# Substitutions in a helical minibinder against a Lysobacter STAS/SEC14 domain-containing protein

The binder covers a surface near the C-terminus of its target, a STAS/SEC14 domain-containing protein from Lysobacter. This surface comprises two helices, the strand between them and the adjoining loops, and it mixes hydrophobic side chains with charges of both signs. The structures and binding outcomes described here are all computed predictions, with no affinity measurements behind them.

Target sequence: MDATWGHEDESPPESPPDDFGPVTMQWDRSIPGVLRVVIHGIGGDADAALRRWLYNFNMAREAGLRRILVVLELDGPQISEPRLARMIAAVASTDVGEFRVAIVQTRIERQNNDELGVLIAIEHGITARVFPDERSALVWLHYGER

Starting binder sequence: MRRRGMSRAEIREEIEELREEAAKLEAQIKEVRIEIHALFEALEAAGGDDEEIEEQIKGLRKILRDLYKRPIAVWREIEELLEEL

Predicted structure:
């Protein structure tokens, strides 16, 4: 059905709920027990990043999955530490304590910002780690502590 | 690593030592997280603006940065040794 959408009375559209920034996300469920997502594009927007994280946690939850592998292929500016902290606090306020999250960052010059985000997430009790490649991420997803 | 030429008993001993190392590392990460959490509670009680508490948190974050990657390497080494048995 290619009918044109109109506004609905179900909820007011005060902001676009699916604005993920100038990125594409490709999901792959071929790895047993893991939601794999590859994110391409331009990062640096903490609000868009928050929406992507909440979307992916919800997708995993709906699929009965508790292990997420996120492969980052983003360009653009770093998210500042204060904005990163606010974003991760918002993620932590949702029901994510049973998740195990591996982030793959192959670009060494971008690893520091991802590591900062993971360290903040660990502080909030989120089980997360950054890896240089998918193999090491999968080893940790399967064998790391619960 | 001592893969070639090790007896099975030597391999099993090495695996057990590595498992103990991984457990220690994970316990250390947990302890640092708990301490950071306690400092965040103290910071909130102080009104959210205390330079000494903030510096203590920064110090623990550096320790956490050194720790959090180390168990992965240990588990990979255990996995490699298990394949020798």
């Amino acid at each position: 059905m290619d009918a044109t959408w109109g506004h609905e009375d179900e909820s007011p559209p005060e902001s676009p709920p699916d604005d993920f920034g100038p990125v594409t996300m490709q999901w792959d469920r071929s790895i047993p027990g893991v939601l794999r997502v590859v994110i391409h594009g331009i990062g640096g927007d903490a609000d868009a990043a928050l929406r992507r994280w909440l979307y992916n946690f919800n997708m995993a939850r709906e699929a009965g999955l508790r292990r997420i592998l996120v492969v980052l292929e983003l360009d653009g500016p770093q998210i500042s530490e204060p904005r990163l902290a606010r974003m991760i606090a918002a993620v932590a306020s949702t029901d994510v304590g049973e998740f195990r999250v591996a982030i793959v960052q192959t670009r060494i010059e971008r690893q520091n910002n991802d590591e900062l985000g993971v360290l903040i997430a660990i502080e909030h009790g989120i089980t997360a780690r950054v890896f240089p490649d998918e193999r090491s991420a999968l080893v940790w997803l399967h064998y790391g502590e619960r | 690593m001592r893969r070639r030429g090790m007896s099975r008993a030597e391999i099993r001993e090495e695996i057990e030592e590595l498992r103990e190392e991984a457990a220690k590392l994970e316990a250390q990460i947990k302890e640092v997280r708990i301490e950071i959490h306690a400092l965040f509670e103290a910071l909130e009680a102080a009104g959210g603006d205390d330079e000494e508490i903030e510096e203590q948190i920064k110090g623990l974050r550096k320790i956490l940065r050194d720790l959090y990657k180390r168990p992965i390497a240990v588990w990979r080494e255990i996995e490699e040794l298990l394949e020798e048995l």

The 85-residue binder presents two helices to the target. Every residue named with a number above 100 belongs to the target, and all others belong to the binder. Each mutant is built on and compared with the parent, meaning the best design up to that point.

## 1. I72V

I72V is predicted to be helpful. Ile72, on the binder's second helix, rests against Phe131 of the target strand. Valine keeps that contact and also reaches Arg129. It has the same branched, hydrophobic character with one carbon fewer, which may let it sit more comfortably against the strand. The mutant becomes the parent.

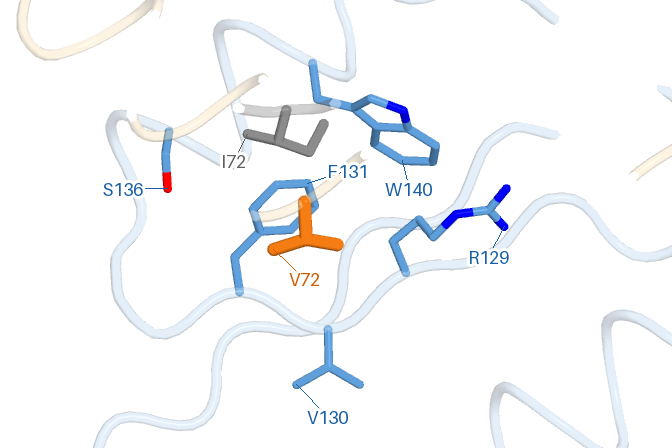
I72V near target Arg129, Val130 and Phe131, with the old side chain in gray, the new one in orange and target residues in blue. Each close-up shows one of several predicted models, with close polar atoms joined by dashes; the text goes by what most predictions agree on, which may be fewer bonds.

## 2. R19F/W75L

With R19F/W75L, predicted affinity decreases sharply, and no reliable bound structure emerges. In the parent, Arg19 on the first helix donates a hydrogen bond to the backbone of target Tyr143, while Trp75 on the second lies across Val139, Trp140, Tyr143 and Gly144. Phenylalanine cannot make that hydrogen bond, and leucine offers much less surface than an indole ring. Either loss could account for the result.

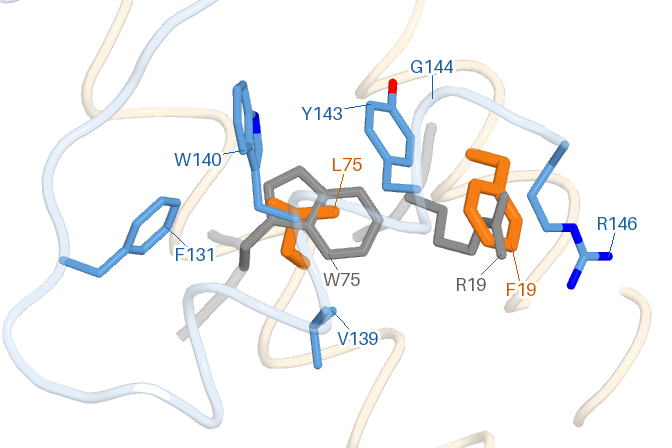
W75L and R19F with target Phe131, Val139, Trp140, Tyr143 and Gly144.

## 3. I29L

I29L is predicted to be very harmful, leaving the binder without a dependable placement. Ile29, on the first helix, only grazes target Ile122 and Arg129, so its contacts do not explain so large an effect. Leucine has the same volume but branches farther from the backbone, and might disturb the fit between the binder's own helices.

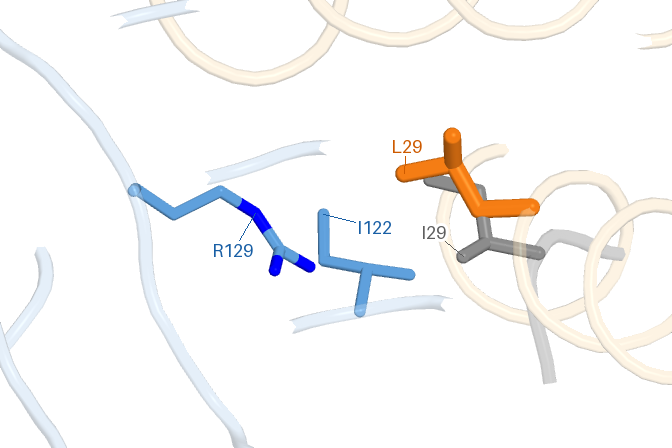
I29L beside target Ile122 and Arg129.

## 4. L64V

L64V makes the modelled interaction weaker. Leu64, on the second helix, sits against the target's hydrophobic Leu119 and Ile122, which the shorter valine scarcely reaches. Farther along the helix, binder Arg76 also loses contact with Ser136. This patch appears to need the length of leucine, and the parent is retained.

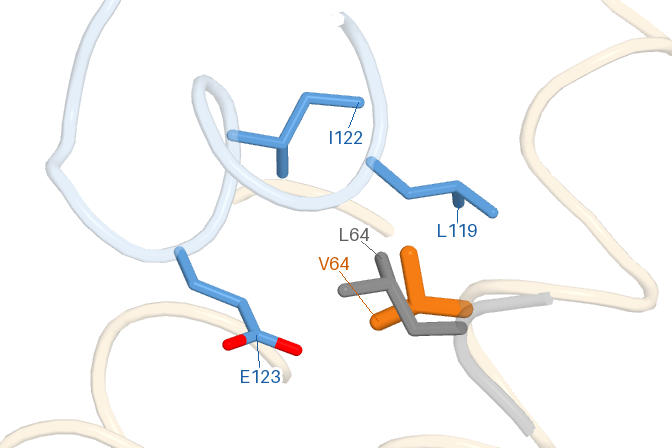
L64V facing target Leu119, Ile122 and Glu123.

## 5. V72F

The V72F mutant is predicted to bind far more weakly, and its position on the target is uncertain. Val72 fits against Arg129 and Phe131. Since valine is already preferred to isoleucine here, the likely explanation is that the strand leaves too little room for a phenyl ring.

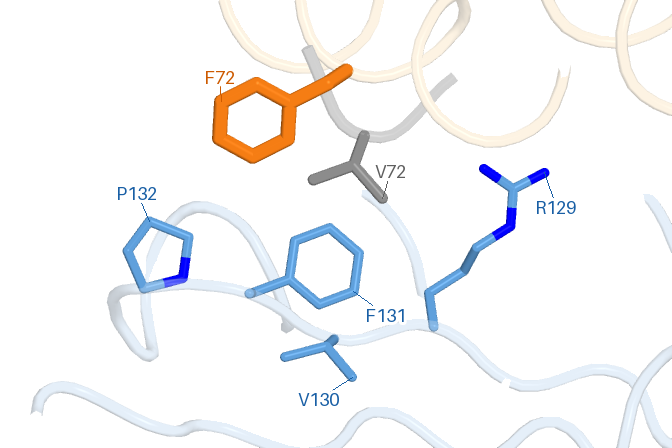
V72F next to target Arg129, Val130, Phe131 and Pro132.

## 6. F40M/E83D

F40M/E83D leaves predicted affinity essentially unchanged. On the first helix, Phe40 and its methionine replacement each only brush target Glu123. Near the end of the second, Asp83 preserves the salt bridge that Glu83 makes to Arg135, though the shorter side chain no longer lies against the arginine. Binder Ile36 gains contact with Glu123. With no net benefit, neither substitution is kept.

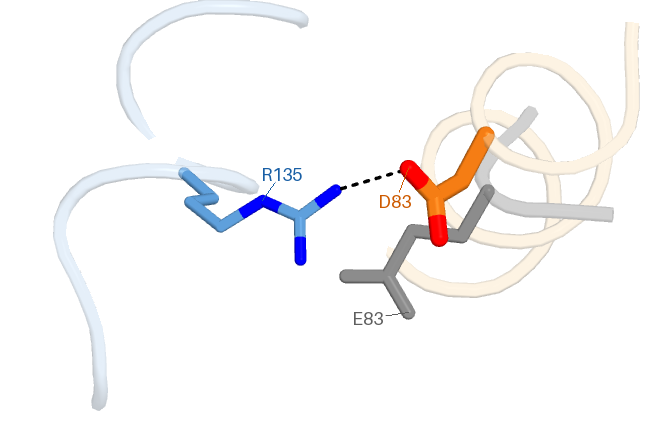
E83D opposite target Arg135.

## 7. R76W

R76W is predicted to diminish binding greatly, and the complex cannot be modelled with confidence. Arg76 extends from the second helix over target Pro132 and Ser136 and forms a salt bridge with Asp133. Tryptophan removes the positive charge and replaces a flexible chain with a rigid ring, which probably suits this polar site poorly.

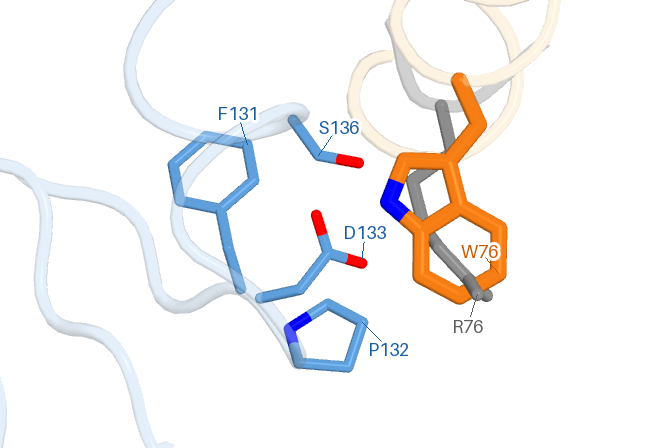
R76W near target Pro132, Asp133 and Ser136.

## 8. E79A/L82F

E79A/L82F is predicted to boost binding substantially. Both positions lie late in the second helix, facing the target's last helix. Glu79 touches Arg135, Ser136 and Val139 and forms a salt bridge with Arg135, whereas alanine contacts only Ser136 and Val139. Leu82 meets Val139, and phenylalanine extends this contact to Tyr143.

A small side chain at 79 may allow a closer approach, and the ring at 82 may cover the hydrophobic surface better, but their contributions cannot be separated. The pair is carried forward despite the lost salt bridge.

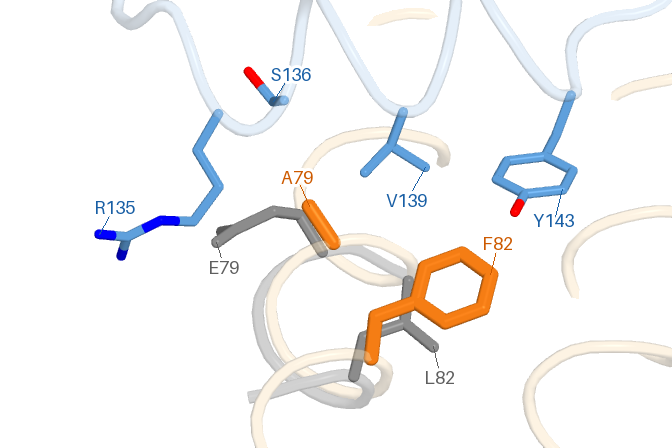
E79A and L82F along target Arg135, Ser136, Val139 and Tyr143.

## 9. E83D

E83D, now on its own, is predicted to be harmless. Aspartate again holds the salt bridge to target Arg135 while giving up glutamate's close packing against it. Side-chain length thus seems to matter little among acidic residues here. The parent keeps Glu83.

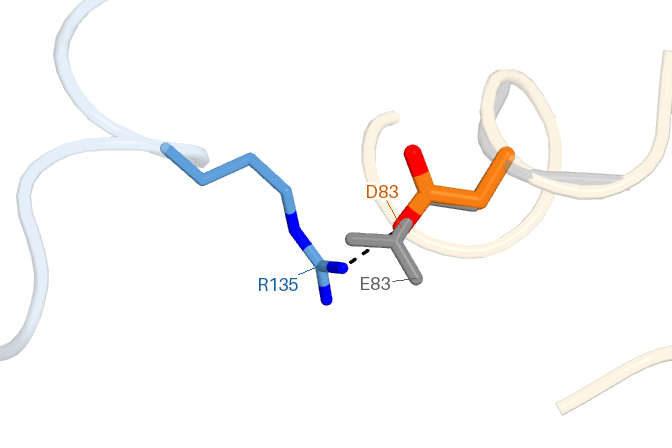
E83D with target Arg135.

## 10. A23G/A79E

With A23G/A79E, the modelled interaction gets much weaker. Ala23, on the first helix, touches target Glu145, and glycine all but loses that contact. Glu79 regains its packing and salt bridge with Arg135 while still meeting Ser136 and Val139.

The result is consistent with a preference for alanine at 79, but glycine also tends to destabilize helices, so the cause remains ambiguous. Restoring the salt bridge is not enough to offset the cost.

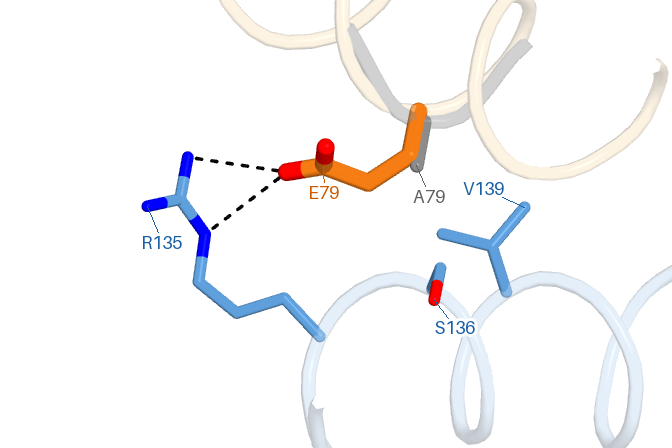
A79E beside target Arg135, Ser136 and Val139.

## 11. R33K

R33K causes a large decrease in predicted affinity. Arg33 reaches from the first helix across target Ile122, Glu123 and Gly125, where a helix ends in a loop. Lysine retains only the contact with Ile122. Because the charge is conserved, the loss probably reflects arginine's longer reach and its flat guanidinium group, which is well suited to the exposed carbonyls at a helix end.

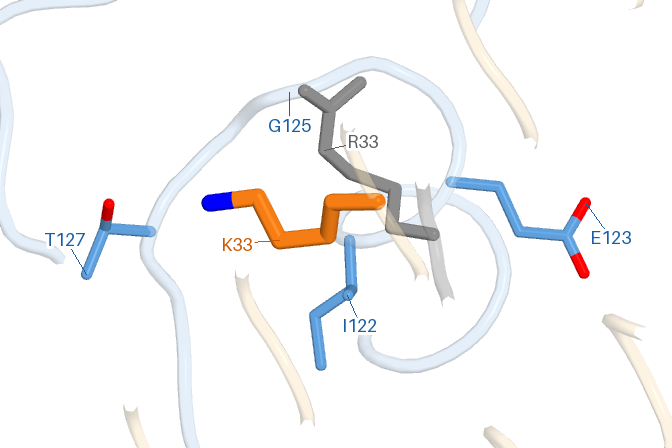
R33K near target Ile122, Glu123 and Gly125.

## 12. Y68H

The Y68H mutant is predicted to bind more tightly. Tyr68, in the middle of the second helix, contacts target Glu115, Val118, Leu119 and Ile122 and hydrogen-bonds to Glu115. Histidine touches just Leu119 and Ile122. These reduced contacts do not explain the gain, although a smaller ring might be easier to accommodate. His68 is adopted into the parent.

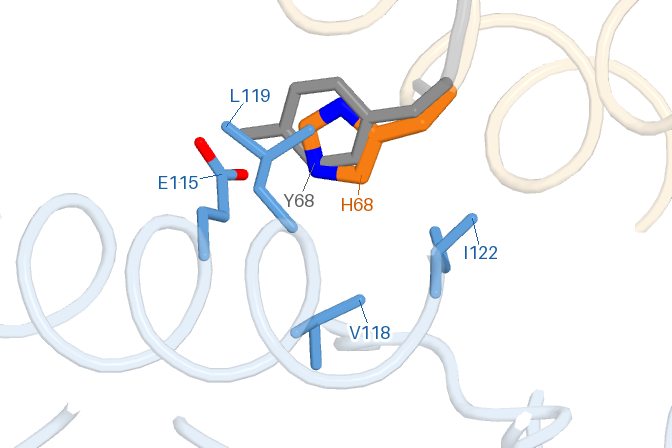
Y68H against target Glu115, Val118, Leu119 and Ile122.

## 13. H68V/V72W

H68V/V72W is predicted to be strongly harmful. Val68 keeps target Ile122 but loses Leu119. Trp72 gives up Arg129, spreads over Gln111, Val130, Phe131 and Pro132, and hydrogen-bonds to the backbone of Val130. Meanwhile, binder Arg76 stops resting on Pro132 and Ser136, and Ala79 parts from Ser136.

A large ring at 72 may prop the helix away from the target, in keeping with V72F, though Val68 could also contribute. New contacts at one position can evidently accompany a poorer overall fit.

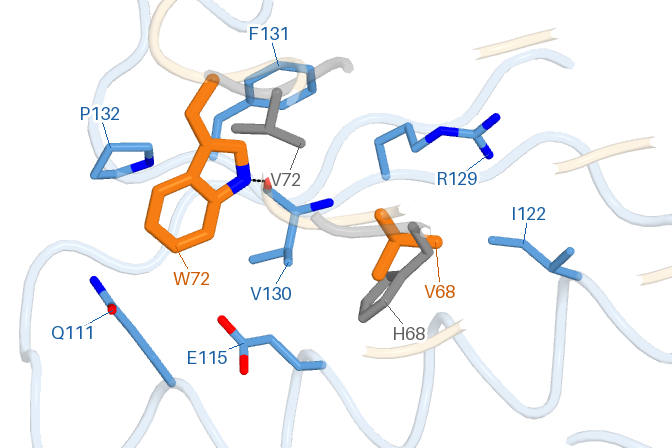
V72W and H68V with target Gln111, Ile122, Arg129, Val130, Phe131 and Pro132.

## 14. R76E

R76E makes the modelled interaction far weaker. Glutamate still touches target Pro132, but the contact with Ser136 and the salt bridge to Asp133 disappear. Binder Ile36 also loses Glu123. Together with R76W, this suggests that the site needs a positive partner for Asp133, which an acidic side chain would tend to repel.

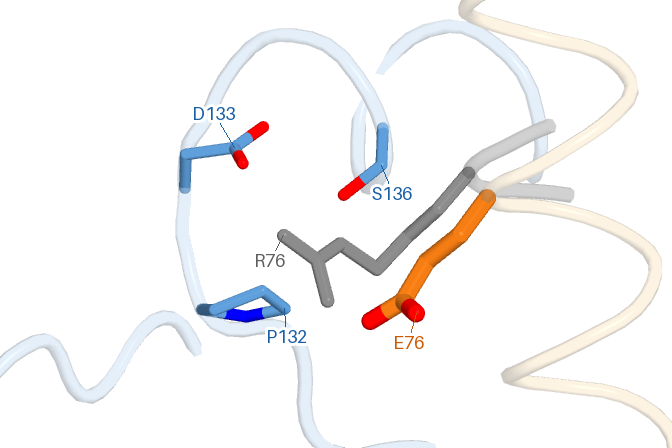
R76E near target Pro132, Asp133 and Ser136.

## 15. E26D/P71N

With E26D/P71N, predicted affinity increases. On the first helix, Asp26 keeps the salt bridge that Glu26 makes to target Arg129, although it lies near the like-charged Glu145. On the second, Pro71 makes only glancing contact with Arg129, whereas asparagine hydrogen-bonds to it.

Neighboring contacts shift as well. Binder His68 leaves Ile122, settles against Arg129 and hydrogen-bonds to the backbone of Val130, while Arg65 gains a salt bridge to Glu115. Removing a proline may let the helix adjust, but neither substitution is tested alone. Both are carried forward.

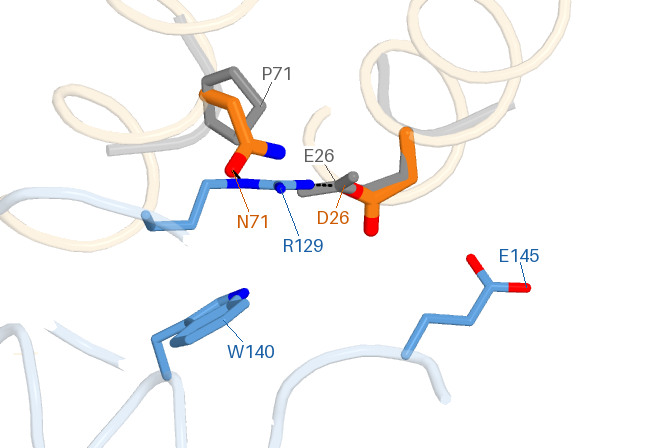
E26D and P71N with target Arg129, Trp140 and Glu145.

## 16. H37R

H37R is predicted to be neutral. Neither histidine nor arginine at this first-helix position makes lasting contact with the target, so the added charge presumably finds no partner. The parent stays as it is.

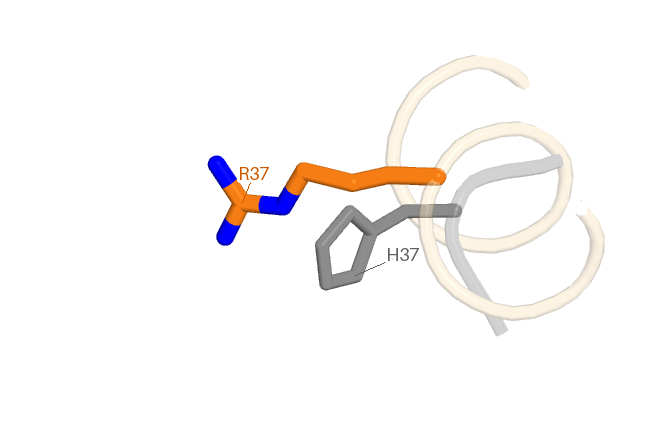
H37R, with no target residue close enough to be drawn.

## 17. E14A/K69R

The E14A/K69R mutant is predicted to bind about as tightly as the parent. Position 14, on the first helix, has no persistent target contact with either side chain. On the second helix, Arg69 reproduces the packing and salt bridge of Lys69 with target Glu115 and adds a hydrogen bond to Asn112. Binder Arg65, however, loses its own salt bridge to Glu115, so the changes may cancel. Neither substitution is retained.

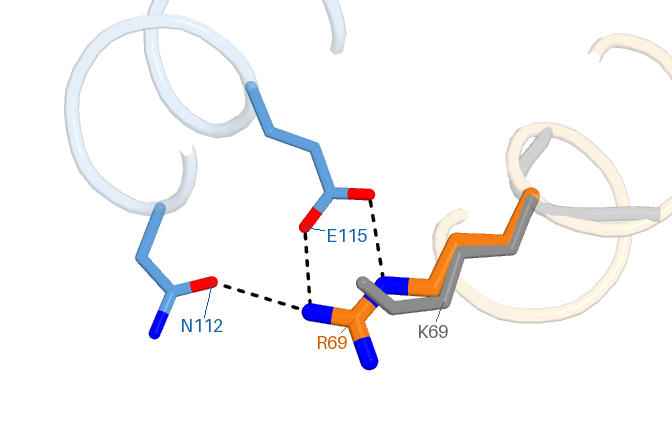
K69R beside target Asn112 and Glu115.

## The best design

Mutant 15 is the best design overall, carrying E26D/Y68H/P71N/I72V/E79A/L82F relative to the start. It is predicted to bind far more tightly than the starting design, and its interface is modelled with confidence.

Final binder sequence: MRRRGMSRAEIREEIEELREEAAKLDAQIKEVRIEIHALFEALEAAGGDDEEIEEQIKGLRKILRDLHKRNVAVWREIAELFEEL

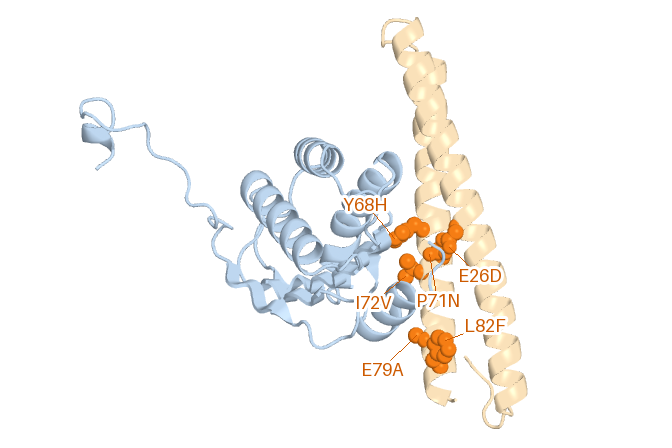
The final complex, with the target in pale blue, the binder in pale orange and side chains that differ from the start as orange spheres.

## What the predictions favor

Along the target helix bearing Leu119 and Ile122, the predictions favor leucine over valine at binder position 64 and arginine over lysine at 33. In the final model, Arg33 hydrogen-bonds to the backbones of Ile122 and Glu123. Basic binder residues meet the flanking acids, with Arg61 at Glu123 and Arg65 and Lys69 at Glu115.

Near the target strand, compact side chains are preferred: valine at 72 and histidine rather than tyrosine at 68. Asp26 and Asn71, favored as a pair, supply polar partners for target Arg129. Just beyond the strand, Arg76 is favored opposite Asp133.

On the target's last helix, the preferred arrangement combines a small Ala79 with an aromatic Phe82 around Val139. Trp75 covers the neighboring hydrophobic surface and Arg19 bonds to the Tyr143 backbone, although these two are tested only together. Either acidic residue serves at 83, opposite Arg135.

The predictions argue against aromatic rings at 72, tryptophan or glutamate at 76, leucine at 29, and the combination of Gly23 with Glu79. Overall, they favor side chains that fit the available space, and an extra salt bridge or hydrogen bond does not by itself ensure higher predicted affinity.